Student: The target is an SMI1/KNR4 family protein from Gammaproteobacteria.

Target sequence: MVCLSIKTNKELVNLQARYESGECMDIKDVVLILRDKHEPTPKPLRLPTEQEVNLAEQDLSFKFPEQYRYFVLNASNVVFGIREPGLVLPDMLPYLNLRVIAIDGWEAGVPKDFLSFCTDNGNYFTISNGGDIGYFDHDDGCHSILGGEFKDWIIEDWLELEDHS

Starting minibinder: KELTPEERARALKKQKKNWTQVERNMGHLMKEYRKDPKSELTLHPIEINKRKMADIMAKIKALEQ

Predicted starting complex, target first:
Amino acid sequence: MVCLSIKTNKELVNLQARYESGECMDIKDVVLILRDKHEPTPKPLRLPTEQEVNLAEQDLSFKFPEQYRYFVLNASNVVFGIREPGLVLPDMLPYLNLRVIAIDGWEAGVPKDFLSFCTDNGNYFTISNGGDIGYFDHDDGCHSILGGEFKDWIIEDWLELEDHS
Amino acid sequence: KELTPEERARALKKQKKNWTQVERNMGHLMKEYRKDPKSELTLHPIEINKRKMADIMAKIKALEQ
């Protein structure tokens, strides 16, 4: 059996070099970087199972787009920076609970074909079934499309690795 | 690296926005904490958020110099 920690570290160095050279990354590459950025926590959360994700989709009547589903299964337990995307685990506090965030977003006026997946000072980052990223501003009640894919949201809005000013 | 005054102002505004977000999250945590002060569901997130608040304040103080 190959030593996974040595192989993993070499993969992370290579991914960082590719990112610094401006190469396009896929969601799997971004998740590896995100997991490497995981901040120390006293009691880290586990990742949800596939069955838990399937039940969340059924409960919300919302099919998760491919990149978001991959993130939920592989890195949704990451603690990093300021953003705290909603979690699919049982017994989550309301402000971290994806179901609560989603329902609150729809009640606030987020279109039914968009899922509110992360709060932003009373506003919401949203995602469609097709993977379009949106933003709901509670001050004017407007929902707008931001552009980019979910992986770009992780890179630009969560990890802040690119200048997005 | 030395920031321009404009870059410093944008960074400071961003950190103050981050403070507001973490303060809001801490408010939610404190409501749940008061209901059940021994629950591990609130104690660990409270500790994480205390560290985030300290980090943000340090950045604000550095930018205001």

Tutor: All structures and outcomes here are model predictions, untested by experiment.

Student: What affinity change is expected from threonine 20 to serine with valine 22 to leucine, in the binder's first helix?

Tutor: A predicted increase. Ser20 only grazes the target's Asn121, which threonine packed against, while Leu22 keeps valine's contact with the target's Ile82. Binder Lys17 also loses an unfavorable proximity to the target's Arg83. The longer leucine may suit hydrophobic Ile82 better, but neither substitution can take the credit alone. This mutant becomes the template.

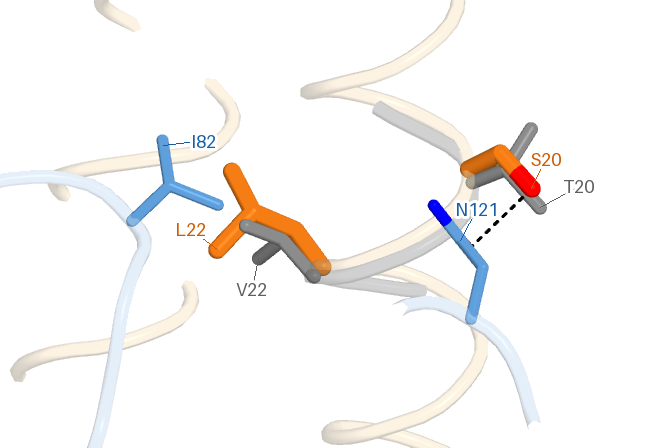
Threonine 20 to serine and valine 22 to leucine near target Ile82 and Asn121, with old side chains gray, new ones orange and target residues blue. Each close-up shows one of several predicted models, with close polar atoms joined by dashes; the text counts only contacts that most of the models share.

Student: Say we put asparagine 18 to isoleucine and glutamine 21 to valine into that template. Gain, loss or no real change?

Tutor: A large predicted loss. Both original residues pack against the target's Ile82, and Gln21 also hydrogen-bonds with the target's Asn121. The mutant cannot be placed on the target with confidence, so its contacts are unknown. Losing glutamine's amide is one possible cause. The template stays.

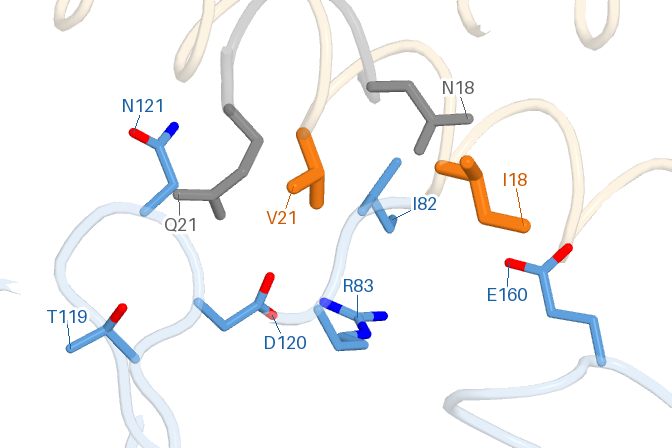
Asparagine 18 to isoleucine and glutamine 21 to valine, with target Ile82, Asp120 and Asn121.

Student: How does arginine 24 to phenylalanine alter the interaction?

Tutor: It is predicted to weaken it. Arg24 lies against the target's Asn121, whereas the ring rests on neighboring Gly122, and binder Gln21 loses the hydrogen bond from its backbone to Asn121. A rigid aromatic group may disturb this polar loop, so arginine stays.

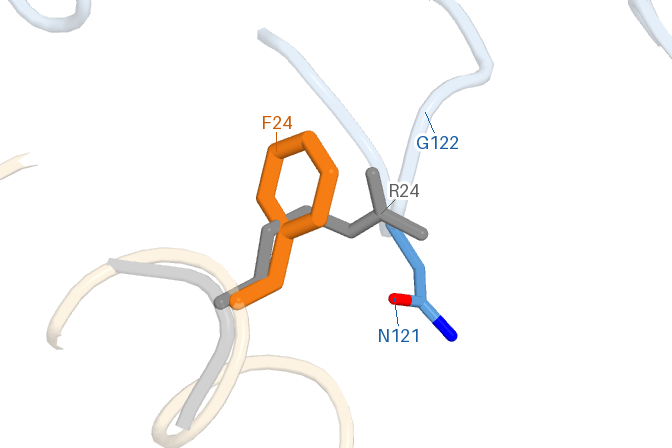
Arginine 24 to phenylalanine, with target Asn121 and Gly122.

Student: Is the leucine 22 to tyrosine mutant a better binder than the template?

Tutor: No, it is predicted to be poorer. Tyrosine still packs on the target's Ile82, hydrogen-bonds to its backbone and reaches Glu84. But binder Gln21 loses its Ile82 packing and its backbone bond to Asn121. The bulky ring seems to make contacts at its neighbor's expense, and leucine is kept.

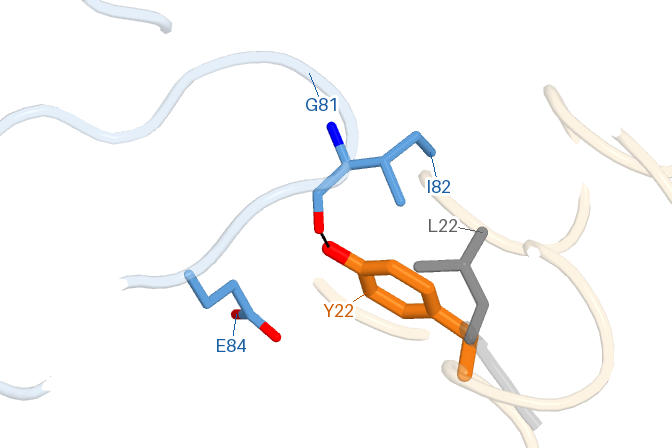
Leucine 22 to tyrosine, with target Gly81, Ile82 and Glu84.

Student: What should lysine 17 to alanine do to affinity?

Tutor: Nothing to speak of, by prediction. The salt bridge to the target's Asp120 disappears, and Ala17 hydrogen-bonds to the target's Asn121 through its backbone, which needs no particular side chain. The charge pair seems dispensable, though the template keeps lysine.

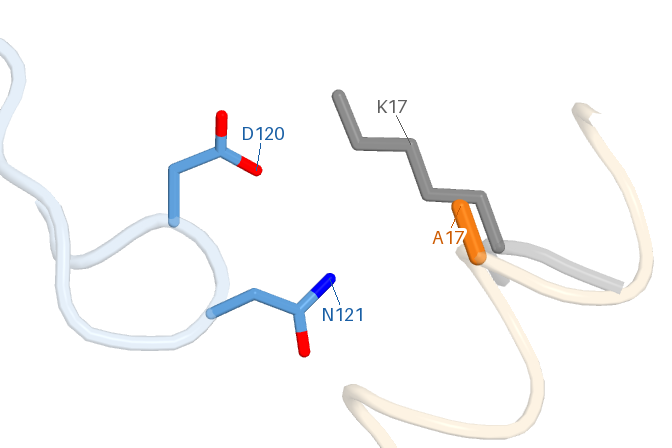
Lysine 17 to alanine, with target Asp120 and Asn121.

Student: Suppose we make histidine 44 to glutamine, in the second helix. Gain, loss or neither?

Tutor: A large predicted gain. Histidine packs on the target's Pro42, while glutamine lies against Lys43 and hydrogen-bonds to its backbone. Binder Ile48 loses contact with the target's Thr41. A flexible amide plausibly suits the exposed backbone of this loop better than a ring does. This is the new template.

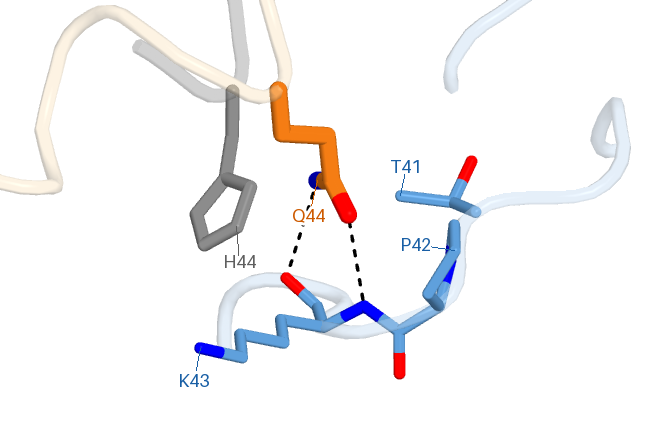
Histidine 44 to glutamine, with target Thr41, Pro42 and Lys43.

Student: How does glutamine 44 to asparagine change the interaction?

Tutor: It greatly diminishes it in the model. Asparagine packs on the target's Pro42, as histidine did, and loses the packing and hydrogen bond with Lys43. Binder Ile48 regains the target's Thr41 without rescuing the result. The same amide on a side chain one carbon shorter apparently cannot reach, so Gln44 stays.

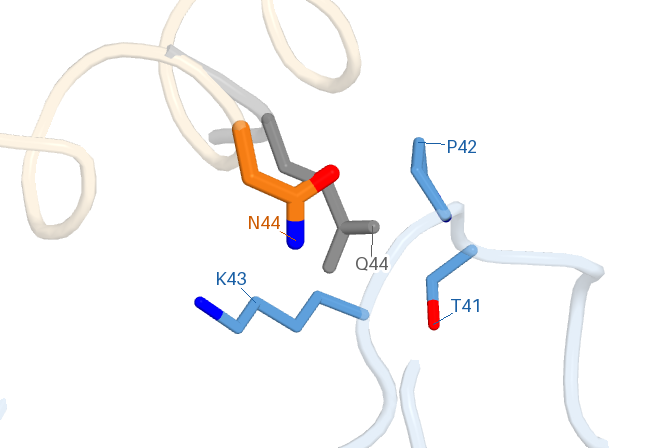
Glutamine 44 to asparagine, with target Thr41, Pro42 and Lys43.

Student: Does glutamate 40 to aspartate with leucine 41 to isoleucine make a better binder?

Tutor: No, it is predicted to be on par. Asp40 forms a salt bridge with the target's Lys43, which glutamate only brushed. Ile41 packs on the target's Leu93, where leucine was at the fringe of Asp91 and Leu93, and binder Gln44 adds contact with Pro42. The contacts don't explain why nothing improves. Neither substitution is kept.

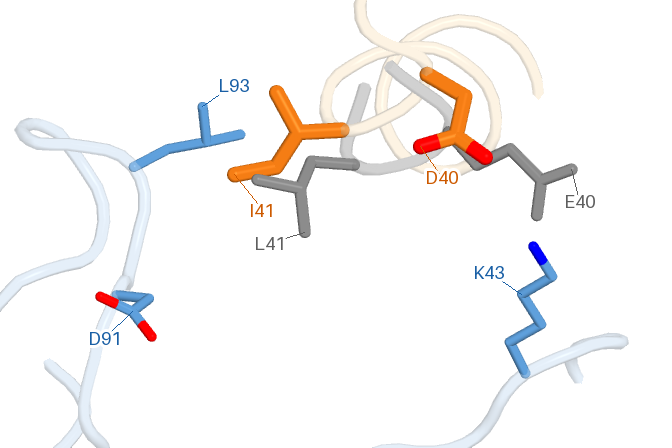
Glutamate 40 to aspartate and leucine 41 to isoleucine, with target Lys43, Asp91 and Leu93.

Student: What is the expected affinity change for leucine 29 to glutamine, in the first helix?

Tutor: A large predicted decrease. Leucine packs on the target's Tyr95, and glutamine does too, even adding a hydrogen bond. Binder Thr42 loses the target's Leu93, while Gln44 and Ile48 pick up the target's Pro42 and Thr41, respectively. Placing an amide against a hydrophobic patch probably costs more in shed water than the bond repays. Leucine remains.

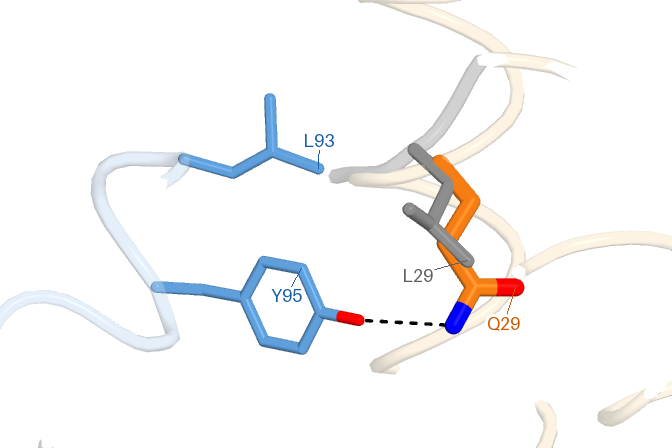
Leucine 29 to glutamine, with target Leu93 and Tyr95.

Student: Say we combine glutamine 21 to leucine with histidine 28 to serine. Does binding gain, lose or hold?

Tutor: It is predicted to lose. Leu21 packs on the target's Asp120 and Asn121 but gives up the Ile82 contact and the hydrogen bonding to Asn121. Ser28 hardly reaches the target's Tyr95, which histidine lay against. The second helix gains packing on the target's Thr41 and Val79, but binder Lys52 loses its salt bridge to Glu39. Either substitution could contribute, and both are dropped.

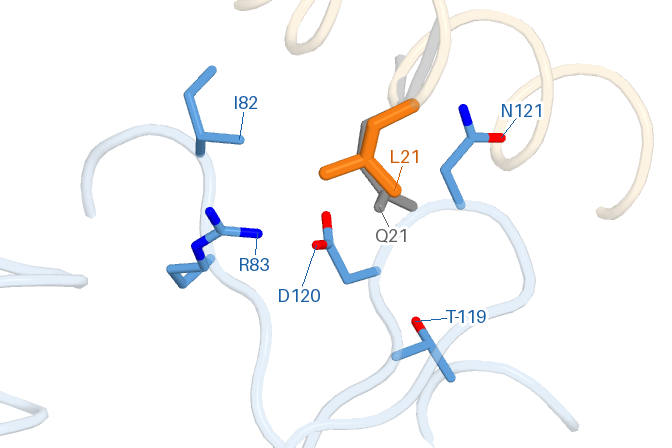
Glutamine 21 to leucine, with target Ile82, Asp120 and Asn121.

Student: How does arginine 51 to valine affect the interaction?

Tutor: It leaves predicted binding essentially unaltered. Arginine forms a salt bridge with the target's Glu39, whereas valine makes no lasting contact. Binder Gln44 and Ile48 gain packing on the target's Pro42 and Thr41, which may compensate, or the bridge may simply be worth little. The template keeps arginine.

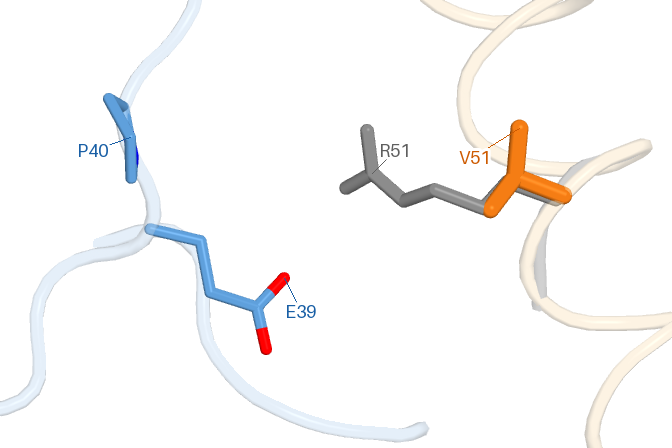
Arginine 51 to valine, with target Glu39 and Pro40.

Student: Would glutamine 21 to asparagine bind better than the template?

Tutor: No, it is predicted to be far poorer. Asparagine still packs on the target's Asn121 and bonds to that residue's backbone, but its own backbone bond and the Ile82 packing are gone. Binder Lys52 again loses the target's Glu39, and new packing on the target's Gly122 and Thr41 doesn't make up for it. Glutamine stays, seemingly having both the length and the polarity to span Ile82 and Asn121.

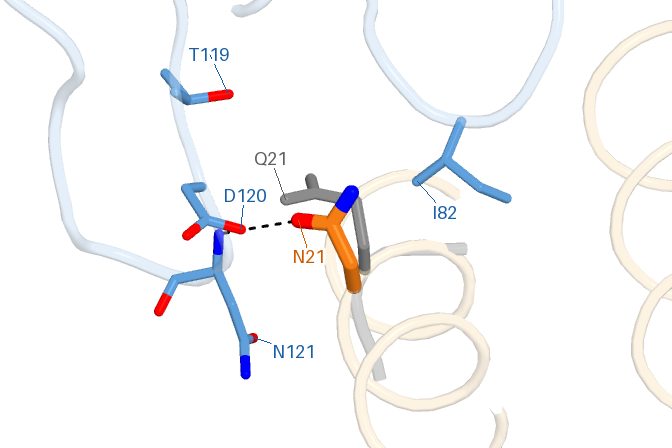
Glutamine 21 to asparagine, with target Ile82, Asp120 and Asn121.

Student: What affinity change should we expect from proline 45 to phenylalanine?

Tutor: A predicted increase. This second-helix proline only skims the target's Leu93 and Tyr95, while phenylalanine packs against the target's Leu45, Leu93 and Leu96. Binder Thr42 loses Leu93, but Leu41, Gln44 and Ile48 gain the target's Met92, Pro42 and Thr41, respectively. The ring probably covers a hydrophobic patch that proline left underused, and removing proline may also steady the helix. This mutant becomes the template.

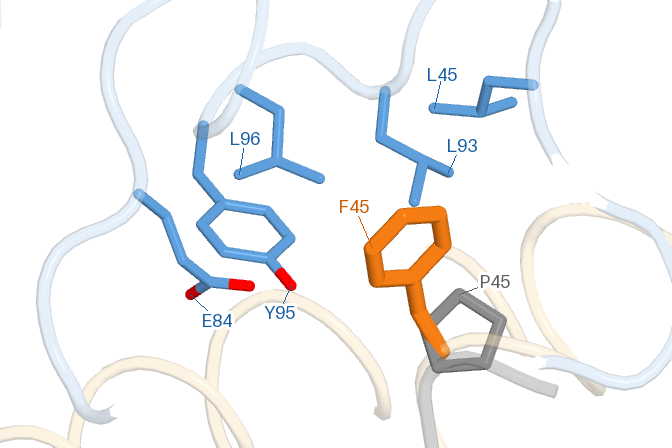
Proline 45 to phenylalanine, with target Leu45, Leu93, Tyr95 and Leu96.

Student: Suppose we add leucine 29 to tyrosine. Gain, loss or no real change?

Tutor: A predicted loss. Tyrosine packs on the target's Leu93 and Leu96 and hydrogen-bonds to Glu84, but abandons Tyr95, as does binder Asn25. With the glutamine result, this suggests that the position needs a nonpolar side chain of moderate size against Tyr95. Leucine is retained.

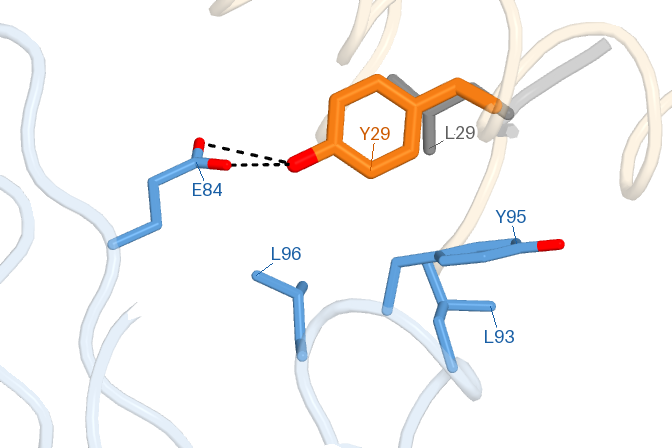
Leucine 29 to tyrosine, with target Glu84, Leu93, Tyr95 and Leu96.

Student: How do lysine 17 to leucine and glutamate 32 to serine together alter the interaction?

Tutor: They leave it about the same in the model. Leu17 loses the salt bridge to the target's Asp120 but keeps its backbone bond to Asn121, much like alanine. Ser32 scarcely meets the target's Leu93 and Pro94, where glutamate packed. Both side chains appear peripheral, and the template is unchanged.

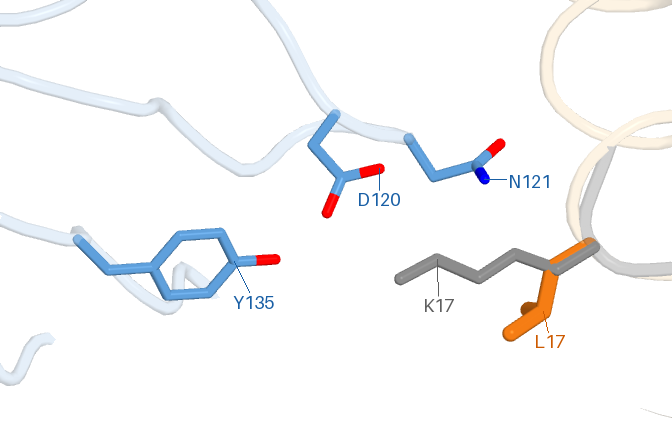
Lysine 17 to leucine, with target Asp120, Asn121 and Tyr135.

Student: Is histidine 28 to serine, on its own, a better binder?

Tutor: No, they are predicted to be on par. Serine packs on the target's Tyr95 as histidine did, and binder Leu29 gains contact with Leu93. That points to position 21 as the cause of the earlier paired loss, although the template has since changed. Histidine stays.

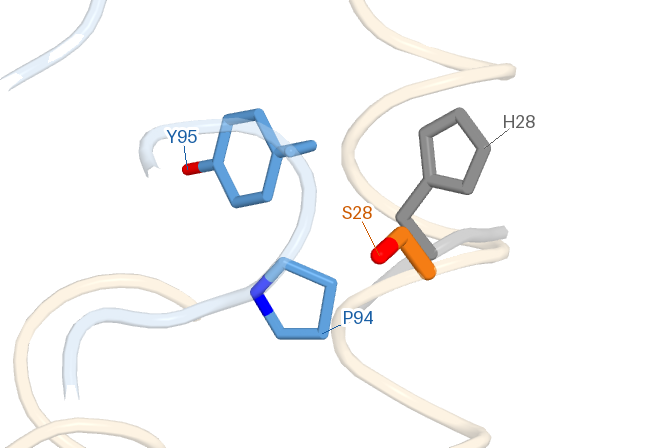
Histidine 28 to serine, with target Pro94 and Tyr95.

Student: Which design is best overall?

Tutor: The template carrying threonine 20 to serine, valine 22 to leucine, histidine 44 to glutamine and proline 45 to phenylalanine. It is predicted to bind far better than the starting design, with a confidently modelled interface.

Final sequence: KELTPEERARALKKQKKNWSQLERNMGHLMKEYRKDPKSELTLQFIEINKRKMADIMAKIKALEQ

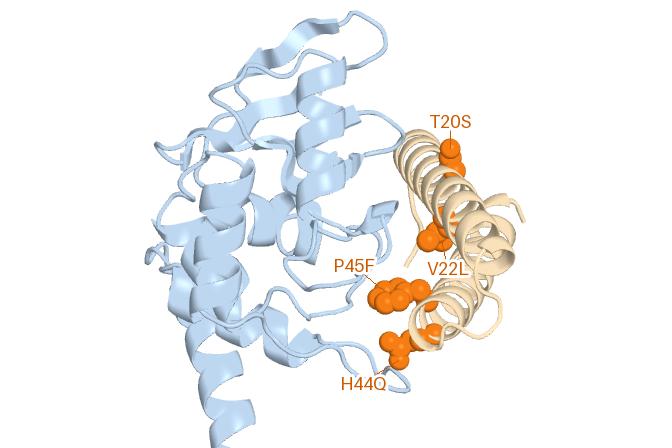
The final complex, with the target pale blue, the binder pale orange and side chains that differ from the start as orange spheres.

Student: So what does this target want from a binder?

Tutor: The predictions favor glutamine at binder positions 21 and 44, long enough to hydrogen-bond to the backbone of the target's Asn121 and Lys43. They also favor nonpolar packing: Phe45 on the target's leucine cluster, Leu29 against Tyr95 and Leu22 against Ile82, though Leu22's gain comes paired with Ser20. Binder positions 17, 28, 32 and 51 look tolerant, and the salt bridges at 17 and 51 seem optional.

They disfavor shortening either glutamine, a hydrophobic residue at 21, an amide at 29, and the aromatic rings tried at 22, 24 and 29. An added hydrogen bond is no guarantee of better predicted binding, especially when it displaces a neighbor's contacts or replaces nonpolar packing.